Mutating a nanobody against a Bacillales ribosomal subunit interface protein

The target is a ribosomal subunit interface protein from Bacillales: MIRFEIHGDNLTITDAIRNYIEEKIGKLERYFNDVPNAVAHVKVKTYSNSATKIEVTIPLKNVTLRAEERNDDLYAGIDLINNKLERQVSKI

The starting nanobody, numbered sequentially along the chain: QVQLQESGGGLVQPGGSLRLSCAASGSTFSRYIMGWYRQAPGKQREQVATIRNEEYIYYADSVKGRFTISRDNAKNTVYLQMNSLKPEDTAVYYCNAESIYGRGAGEQSWGQGTQVTVSS

Nothing here is measured; all structures and effects on binding are computed predictions.

The first mutant changes Ile33 to Pro in the nanobody's CDR1, where isoleucine packs against target Tyr75. Relative to the starting design, the predicted interaction is weaker. Proline still touches Tyr75, but the binder's Tyr101 and Gly102 lose their hydrogen bonds to target Asp73 and Asp72. Its rigid ring may shift how the neighboring CDR3 sits.

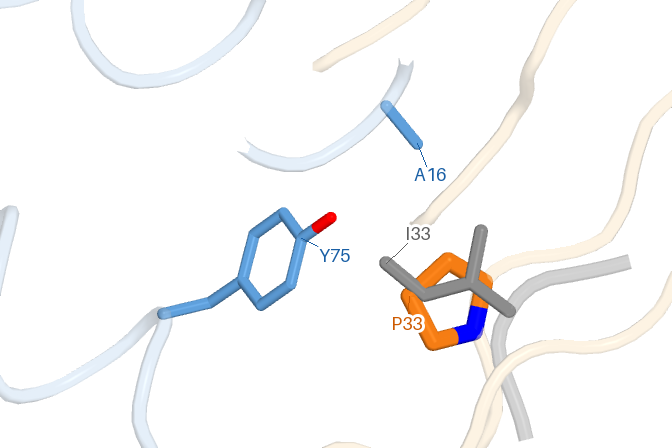
Ile33 to Pro near target Ala16 and Tyr75, with the old side chain gray, the new one orange and target residues blue. Each close-up shows one of several predicted models, with close polar atoms joined by dashes; the text goes by what most predictions agree on, which may be fewer bonds.

Next is Tyr56 to Asn in CDR2, where the ring rests against target Tyr20. The mutation is predicted to weaken binding. No reliable bound arrangement emerges, but a small amide is plausibly a poor substitute for broad contact between aromatic rings.

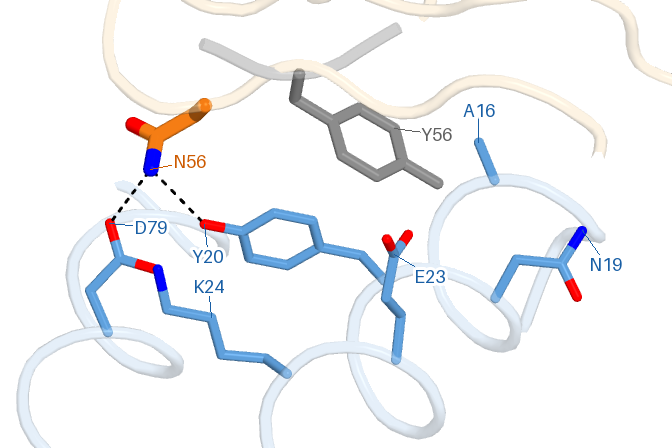
Tyr56 to Asn, with target Asn19, Tyr20 and Glu23.

Another mutant combines Tyr56 to Leu with three CDR3 mutations: Ile100 to Tyr, Tyr101 to Phe and Gln108 to Lys. On the target, Tyr56 touches Tyr20, Ile100 touches Asp73 and Tyr75, Tyr101 lies against Asp72 and hydrogen-bonds to Asp73, and Gln108 touches Thr14. In silico, this set should lower affinity sharply. The nanobody's placement is uncertain, and this mutant alone cannot show which mutation is responsible.

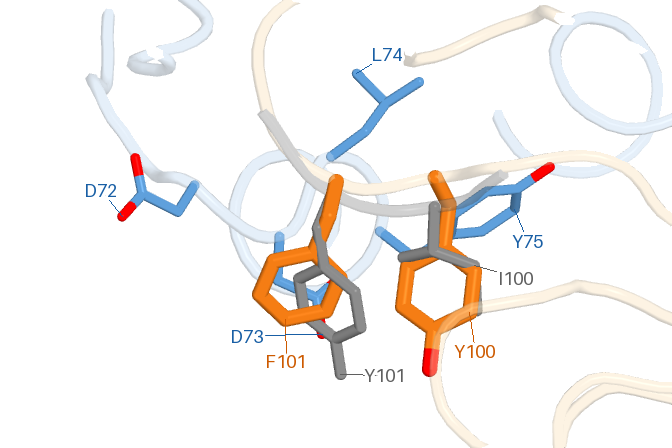
Ile100 to Tyr and Tyr101 to Phe beside target Asp72, Asp73, Leu74 and Tyr75.

Now take Ile100 to Leu, swapping the residue that packs on target Asp73 and Tyr75 for its isomer. The predicted verdict is destabilizing for binding. Leucine keeps Tyr75 but loses Asp73, so shape seems to matter here even when size and hydrophobicity stay the same.

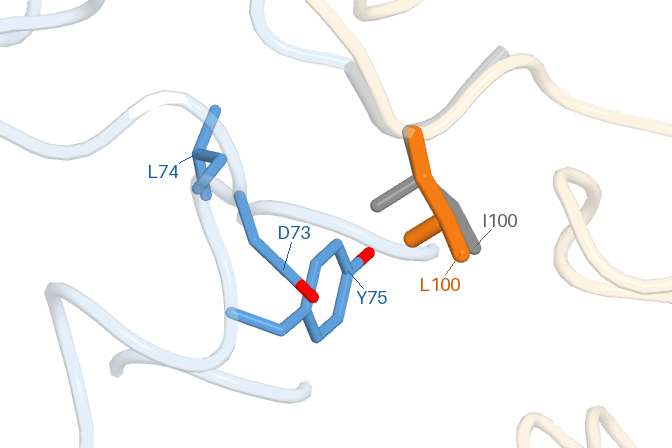
Ile100 to Leu beside target Asp73, Leu74 and Tyr75.

Four CDR3 mutations come together next: Tyr101 to Arg, Gly102 to Lys, Arg103 to Tyr and Gly106 to Arg. Tyr101 contacts target Asp72 and Asp73, and Gly102 bonds backbone to backbone with Asp72. Arg103 only grazes the target around Ser48, as Gly106 does around Thr14 and Ile17. Compared with the current lead, still the starting design, the modelled interaction is far weaker. No dependable complex is found. Replacing both glycines with long side chains may crowd the loop, though no mutation is tested separately.

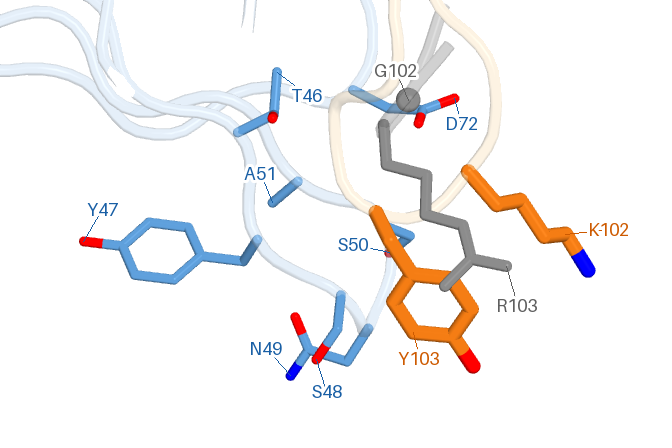
Gly102 to Lys and Arg103 to Tyr, overlaid on the earlier design's pose, near target Tyr47, Ser48, Ser50 and Asp72.

Then comes Tyr56 to Leu alone, replacing the ring that lies on target Tyr20. This is predicted to weaken binding greatly. The binding geometry is unresolved, but hydrophobicity by itself is apparently not enough, and branched leucine may fit poorly where a flat ring sat. This mutation could account for the loss in the earlier mutant containing it.

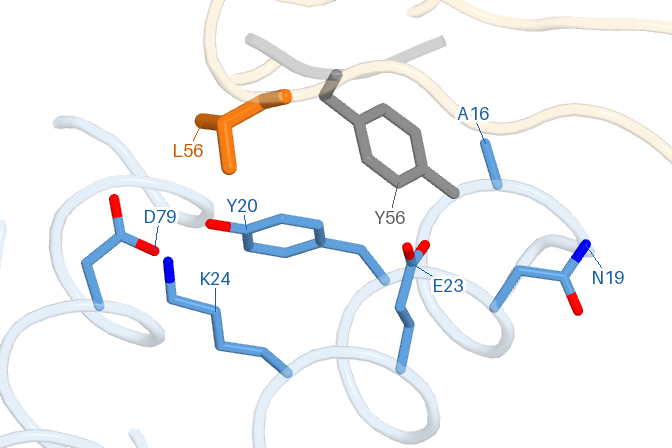
Tyr56 to Leu, with target Tyr20, Glu23 and Lys24.

The next mutant has Arg52 to Asn and Tyr58 to Gln in CDR2, plus Glu98 to Ser and Gln108 to Val in CDR3. Arg52 hydrogen-bonds to target Tyr20, forms a salt bridge with Asp73 and packs on Tyr75. Tyr58 touches target Asn19, while Glu98 and Gln108 meet target Thr14, the glutamate through a hydrogen bond. Computed affinity falls steeply. The model settles on no clear placement, perhaps because so many contacting side chains shrink at once.

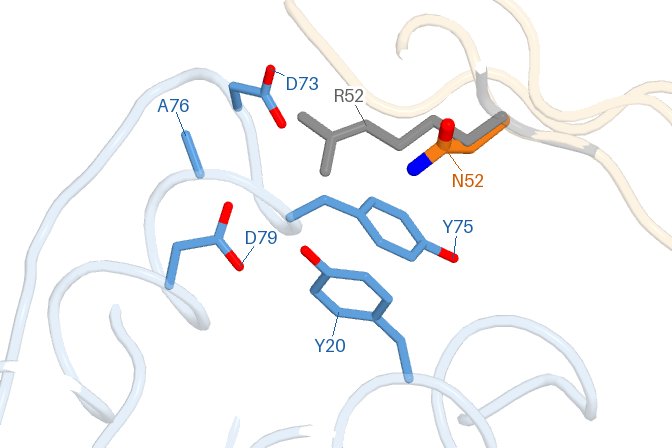
Arg52 to Asn, overlaid on the earlier design's pose, near target Tyr20, Asp73, Tyr75 and Asp79.

Glu98 to Val changes only the residue that packs on and hydrogen-bonds to target Thr14. In the prediction, it comes out destabilizing. Valine touches Thr14 and Ile17 but cannot make that bond. The binder's Tyr37 gains a hydrogen bond to target Asp15, while Ile100 and Tyr101 lose their packing and hydrogen bond, respectively, with target Asp73. The new contacts apparently do not cover those losses.

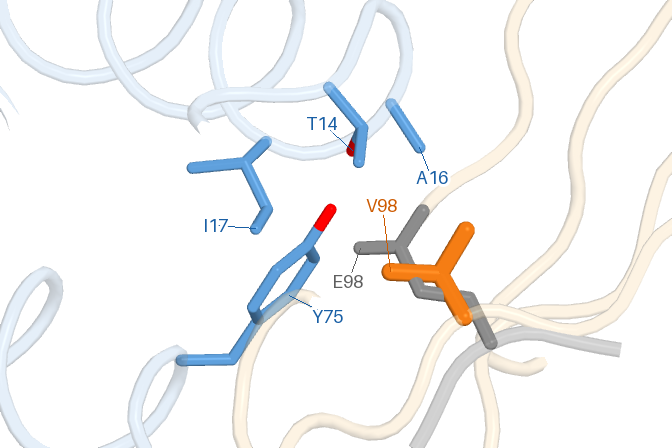
Glu98 to Val among target Thr14, Ala16, Ile17 and Tyr75.

Tyr56 to His puts a different ring at the position facing target Tyr20. Against the current lead, the predicted interaction is weaker. There is no trustworthy pose to inspect, but histidine is smaller and more polar and may cover Tyr20 less well.

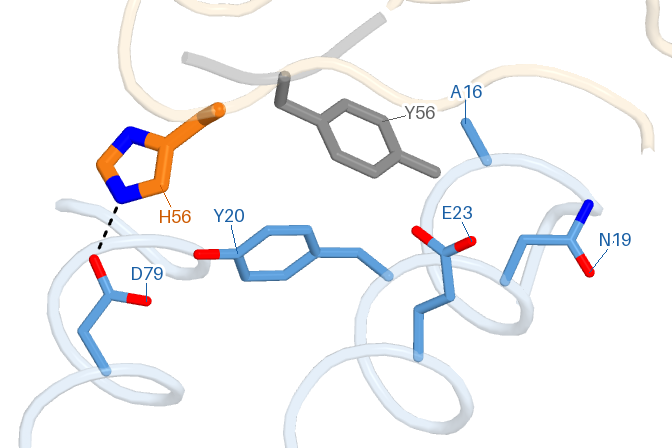
Tyr56 to His, with target Asn19, Tyr20 and Glu23.

Nearby, Tyr58 to Thr replaces the ring packed against target Asn19. The calculation predicts weaker binding. The docking is uncertain, although threonine is probably too short to stand in for tyrosine.

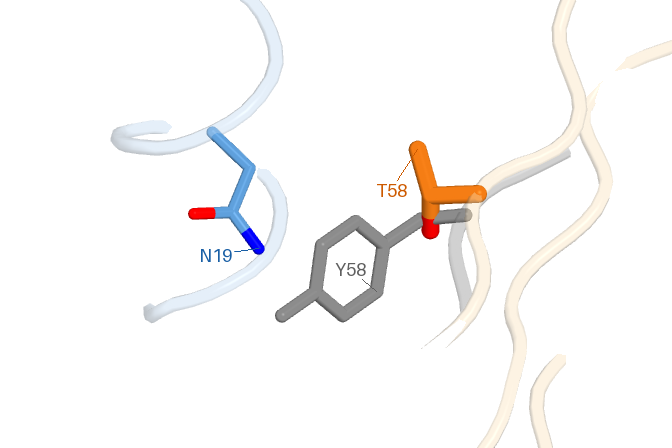
Tyr58 to Thr, with target Asn19.

Ile100 to Arg alters the CDR3 residue lying against target Asp73 and Tyr75. In silico, this should raise affinity, and it becomes the current lead. Arginine keeps both contacts, adding a salt bridge to Asp73 and a backbone hydrogen bond with target Leu74. The binder's Arg52 and Tyr101 give up their own bonds to Asp73, so the gain may owe more to the backbone pairing than to charge.

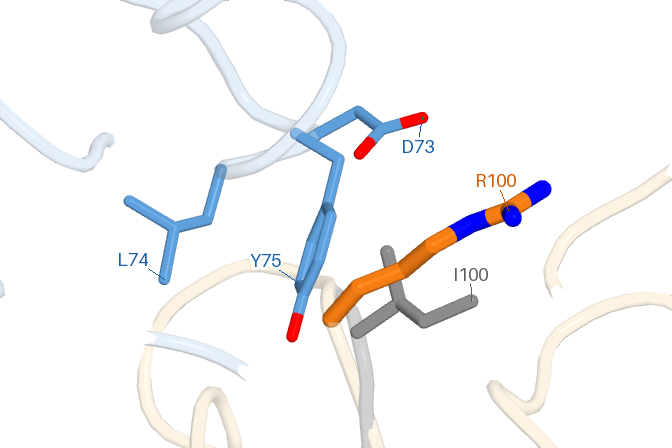
Ile100 to Arg beside target Asp73, Leu74 and Tyr75.

Arg100 to Thr follows, replacing the side chain that salt-bridges target Asp73 and packs on Tyr75. The computed verdict is stabilizing, and threonine is carried forward. It keeps the Tyr75 packing and the backbone bond with target Leu74, and it hydrogen-bonds to Asp73. The binder's Arg52 also regains its salt bridge there. A small polar residue probably serves this spot without competing for the aspartate.

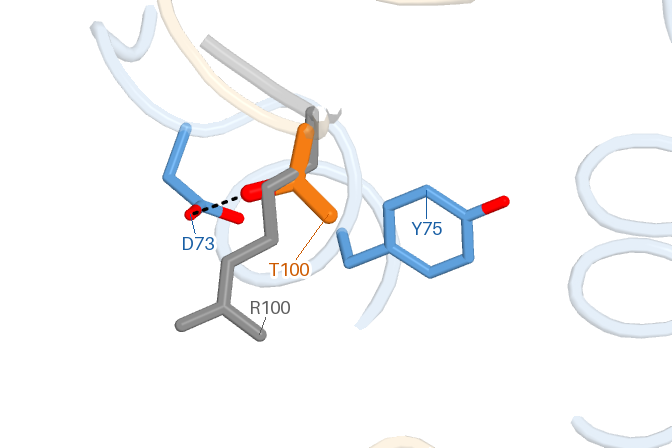
Arg100 to Thr beside target Asp73 and Tyr75.

The next combination is Arg52 to Phe, Tyr56 to Met, Tyr101 to Arg and Ala105 to Val. In the current lead, Arg52 contacts target Tyr20 and Tyr75 and salt-bridges Asp73 and Asp79. Tyr56 touches target Tyr20 and Glu23, Tyr101 touches Asp72 and Asp73, and CDR3's Ala105 touches Leu74. The modelled interaction is stronger, so all four are kept.

Phe52 packs among target Ala16, Asn19, Tyr20 and Tyr75, and Met56 extends along Tyr20, Glu23 and Lys24. Arg101 forms salt bridges with target Asp72 and Asp73, while Val105 stays on Leu74. Thr100 loses its Asp73 hydrogen bond, but framework Tyr37 and Gln47 gain contacts with target Asp15. Plausibly the phenyl ring suits the largely nonpolar patch while Arg101 takes over the acidic loop. No single mutation can take the credit, and Arg101 also appeared in a mutant that fared much worse.

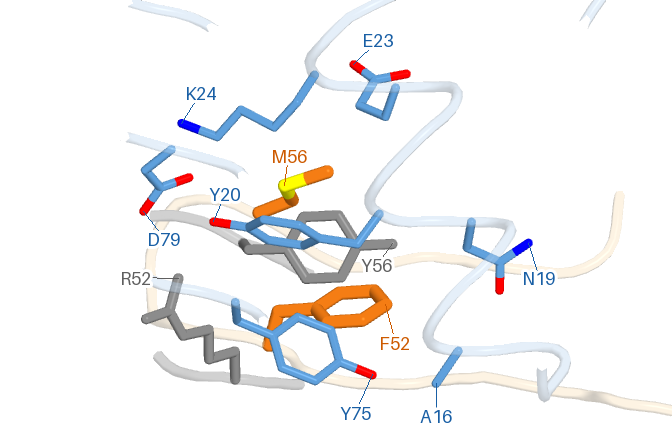
Arg52 to Phe and Tyr56 to Met among target Ala16, Asn19, Tyr20, Glu23, Lys24 and Tyr75.

A further CDR3 mutant has Thr100 to Gly, Arg101 to Tyr, Gly102 to Asp and Arg103 to Ile. The outgoing residues contact, in order, target Leu74 and Tyr75, the Asp72 and Asp73 pair, the Asp72 backbone, and Ser48. The set is predicted to weaken binding. The backbone bonds survive, but the Tyr75 packing and the salt bridges disappear. Binder Asp102 and Ile103 touch target Ser50, with Asp102 also close to the like-charged target Asp72. Lost packing and poorer charge matching may both contribute.

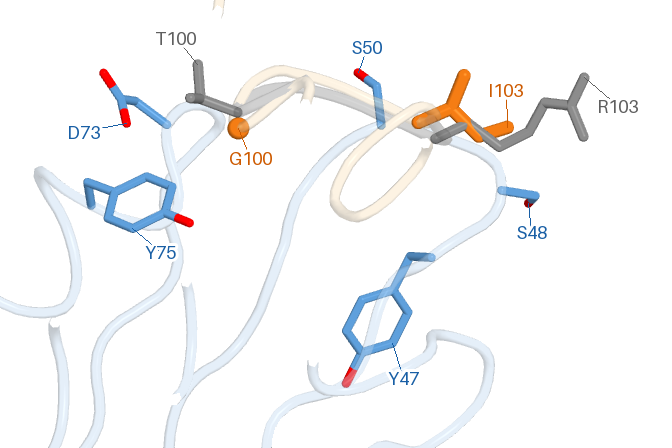
Thr100 to Gly and Arg103 to Ile near target Ser48, Ser50, Asp73 and Tyr75.

Gly106 to Trp changes a CDR3 residue that just brushes target Thr14 and Ile17. Computed affinity drops sharply. Tryptophan does pack on target Leu11, Ile17 and Leu74, but the binder loses the hydrogen bonds from Tyr37 to target Asp15, Glu98 to target Tyr75 and Thr100 to target Leu74. The bulky ring probably wedges the loop out of position, despite a new backbone bond from binder Gly104 to target Thr46.

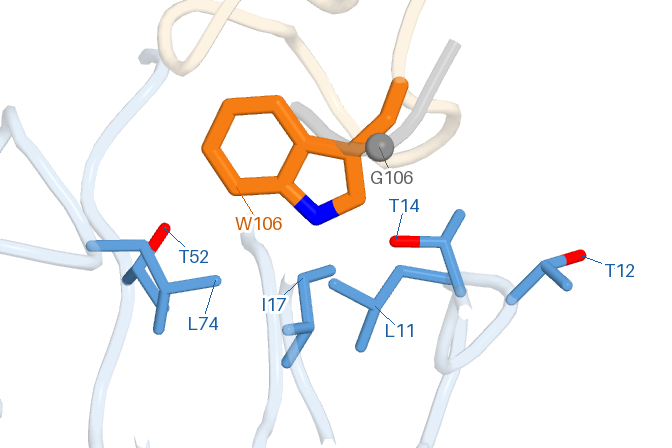
Gly106 to Trp among target Leu11, Thr14, Ile17 and Leu74.

Tyr58 to Asn places an amide where the ring meets target Asn19. The predicted verdict is strongly destabilizing. No convincing bound structure results; as with threonine, a short polar group seems unable to replace the ring's surface.

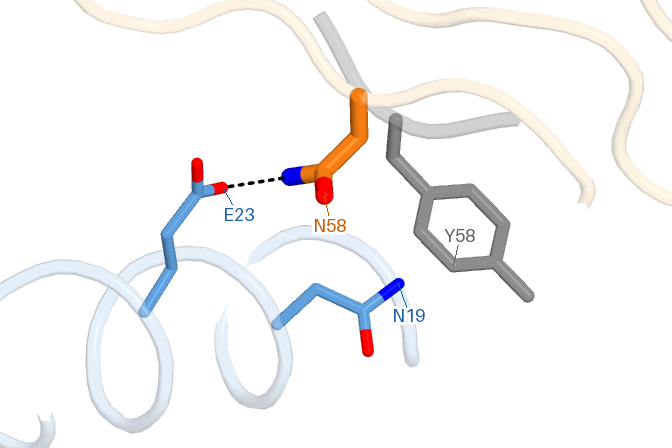
Tyr58 to Asn, with target Asn19 and Glu23.

Tyr58 to Leu puts an aliphatic side chain at the same contact with target Asn19. Relative to the current lead, the predicted interaction is weaker. Leucine touches Asn19 and Glu23, but framework Tyr37 and Gln47 lose their contacts with target Asp15, and Gln47 its hydrogen bond to Asn19. Tyrosine may help seat this whole edge of the interface.

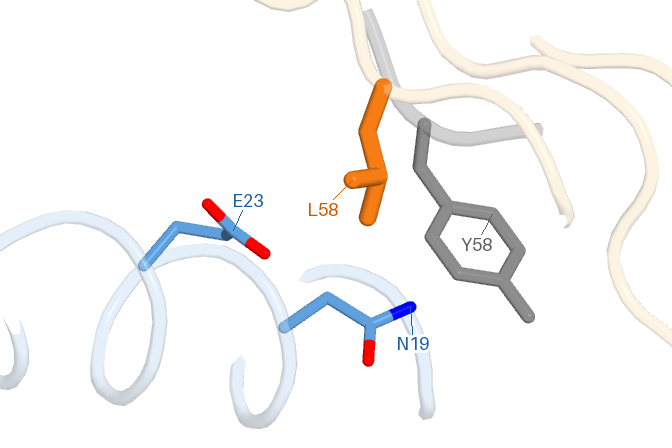
Tyr58 to Leu, with target Asn19 and Glu23.

Thr50 to Ile changes a CDR2 residue that only skims target Ala16. The mutation is predicted to weaken binding greatly. Isoleucine finds no consistent target contact, while the binder's Tyr37 loses target Asp15 and Phe52 loses target Asn19. The extra bulk may disturb these neighbors, though the contacts do not fully explain so large a drop.

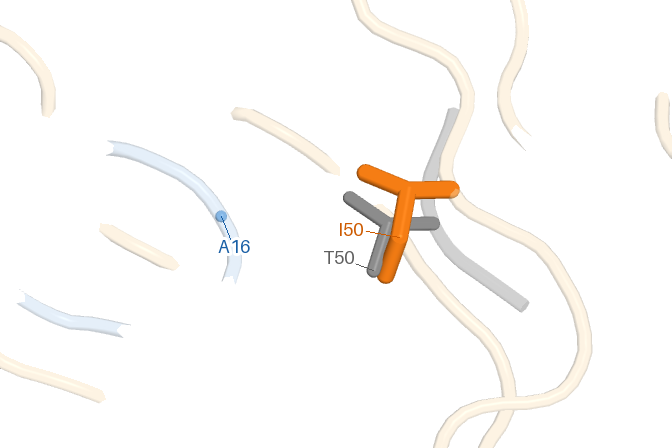
Thr50 to Ile, with target Ala16.

The best design overall carries Arg52 to Phe, Tyr56 to Met, Ile100 to Thr, Tyr101 to Arg and Ala105 to Val. It has a confidently modelled interface and is predicted to bind far better than the start: QVQLQESGGGLVQPGGSLRLSCAASGSTFSRYIMGWYRQAPGKQREQVATIFNEEMIYYADSVKGRFTISRDNAKNTVYLQMNSLKPEDTAVYYCNAESTRGRGVGEQSWGQGTQVTVSS

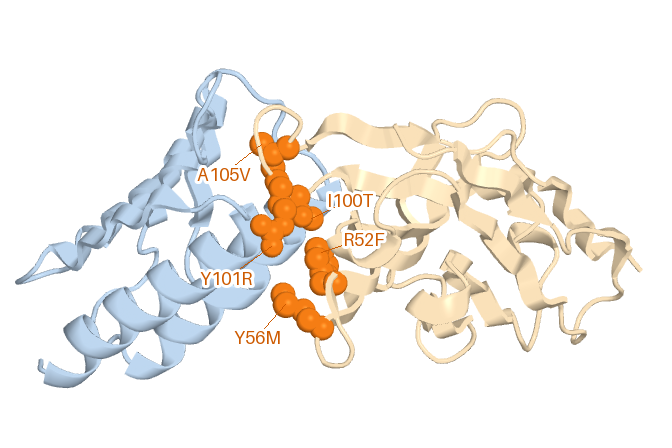
The final complex, with the target pale blue, the nanobody pale orange and side chains differing from the start as orange spheres.

For this target, the predictions favor nonpolar packing on its Tyr20 and Tyr75, supplied by binder Ile33, Phe52 and Met56, together with a positive side chain, Arg101, facing its Asp72 and Asp73. Phe52, Met56, Arg101 and Val105, which rests on target Leu74, are supported only as a group. At binder position 100, threonine does best, packing on target Tyr75 while the backbone pairs with Leu74. The predictions also favor keeping Tyr58 against target Asn19, Glu98 bonded to target Thr14 and Tyr75, framework Tyr37 and Gln47 by target Asp15, and Gly102 on the target's Asp72 backbone.

In the binder, they argue against proline at 33, leucine at 100, valine at 98, smaller residues at 58, and asparagine, histidine or leucine at 56, at least alongside Arg52. Negative charge near the target's acidic loop also looks risky. Added bulk at Thr50 or Gly106 is strongly disfavored, even though those residues hardly touch the target.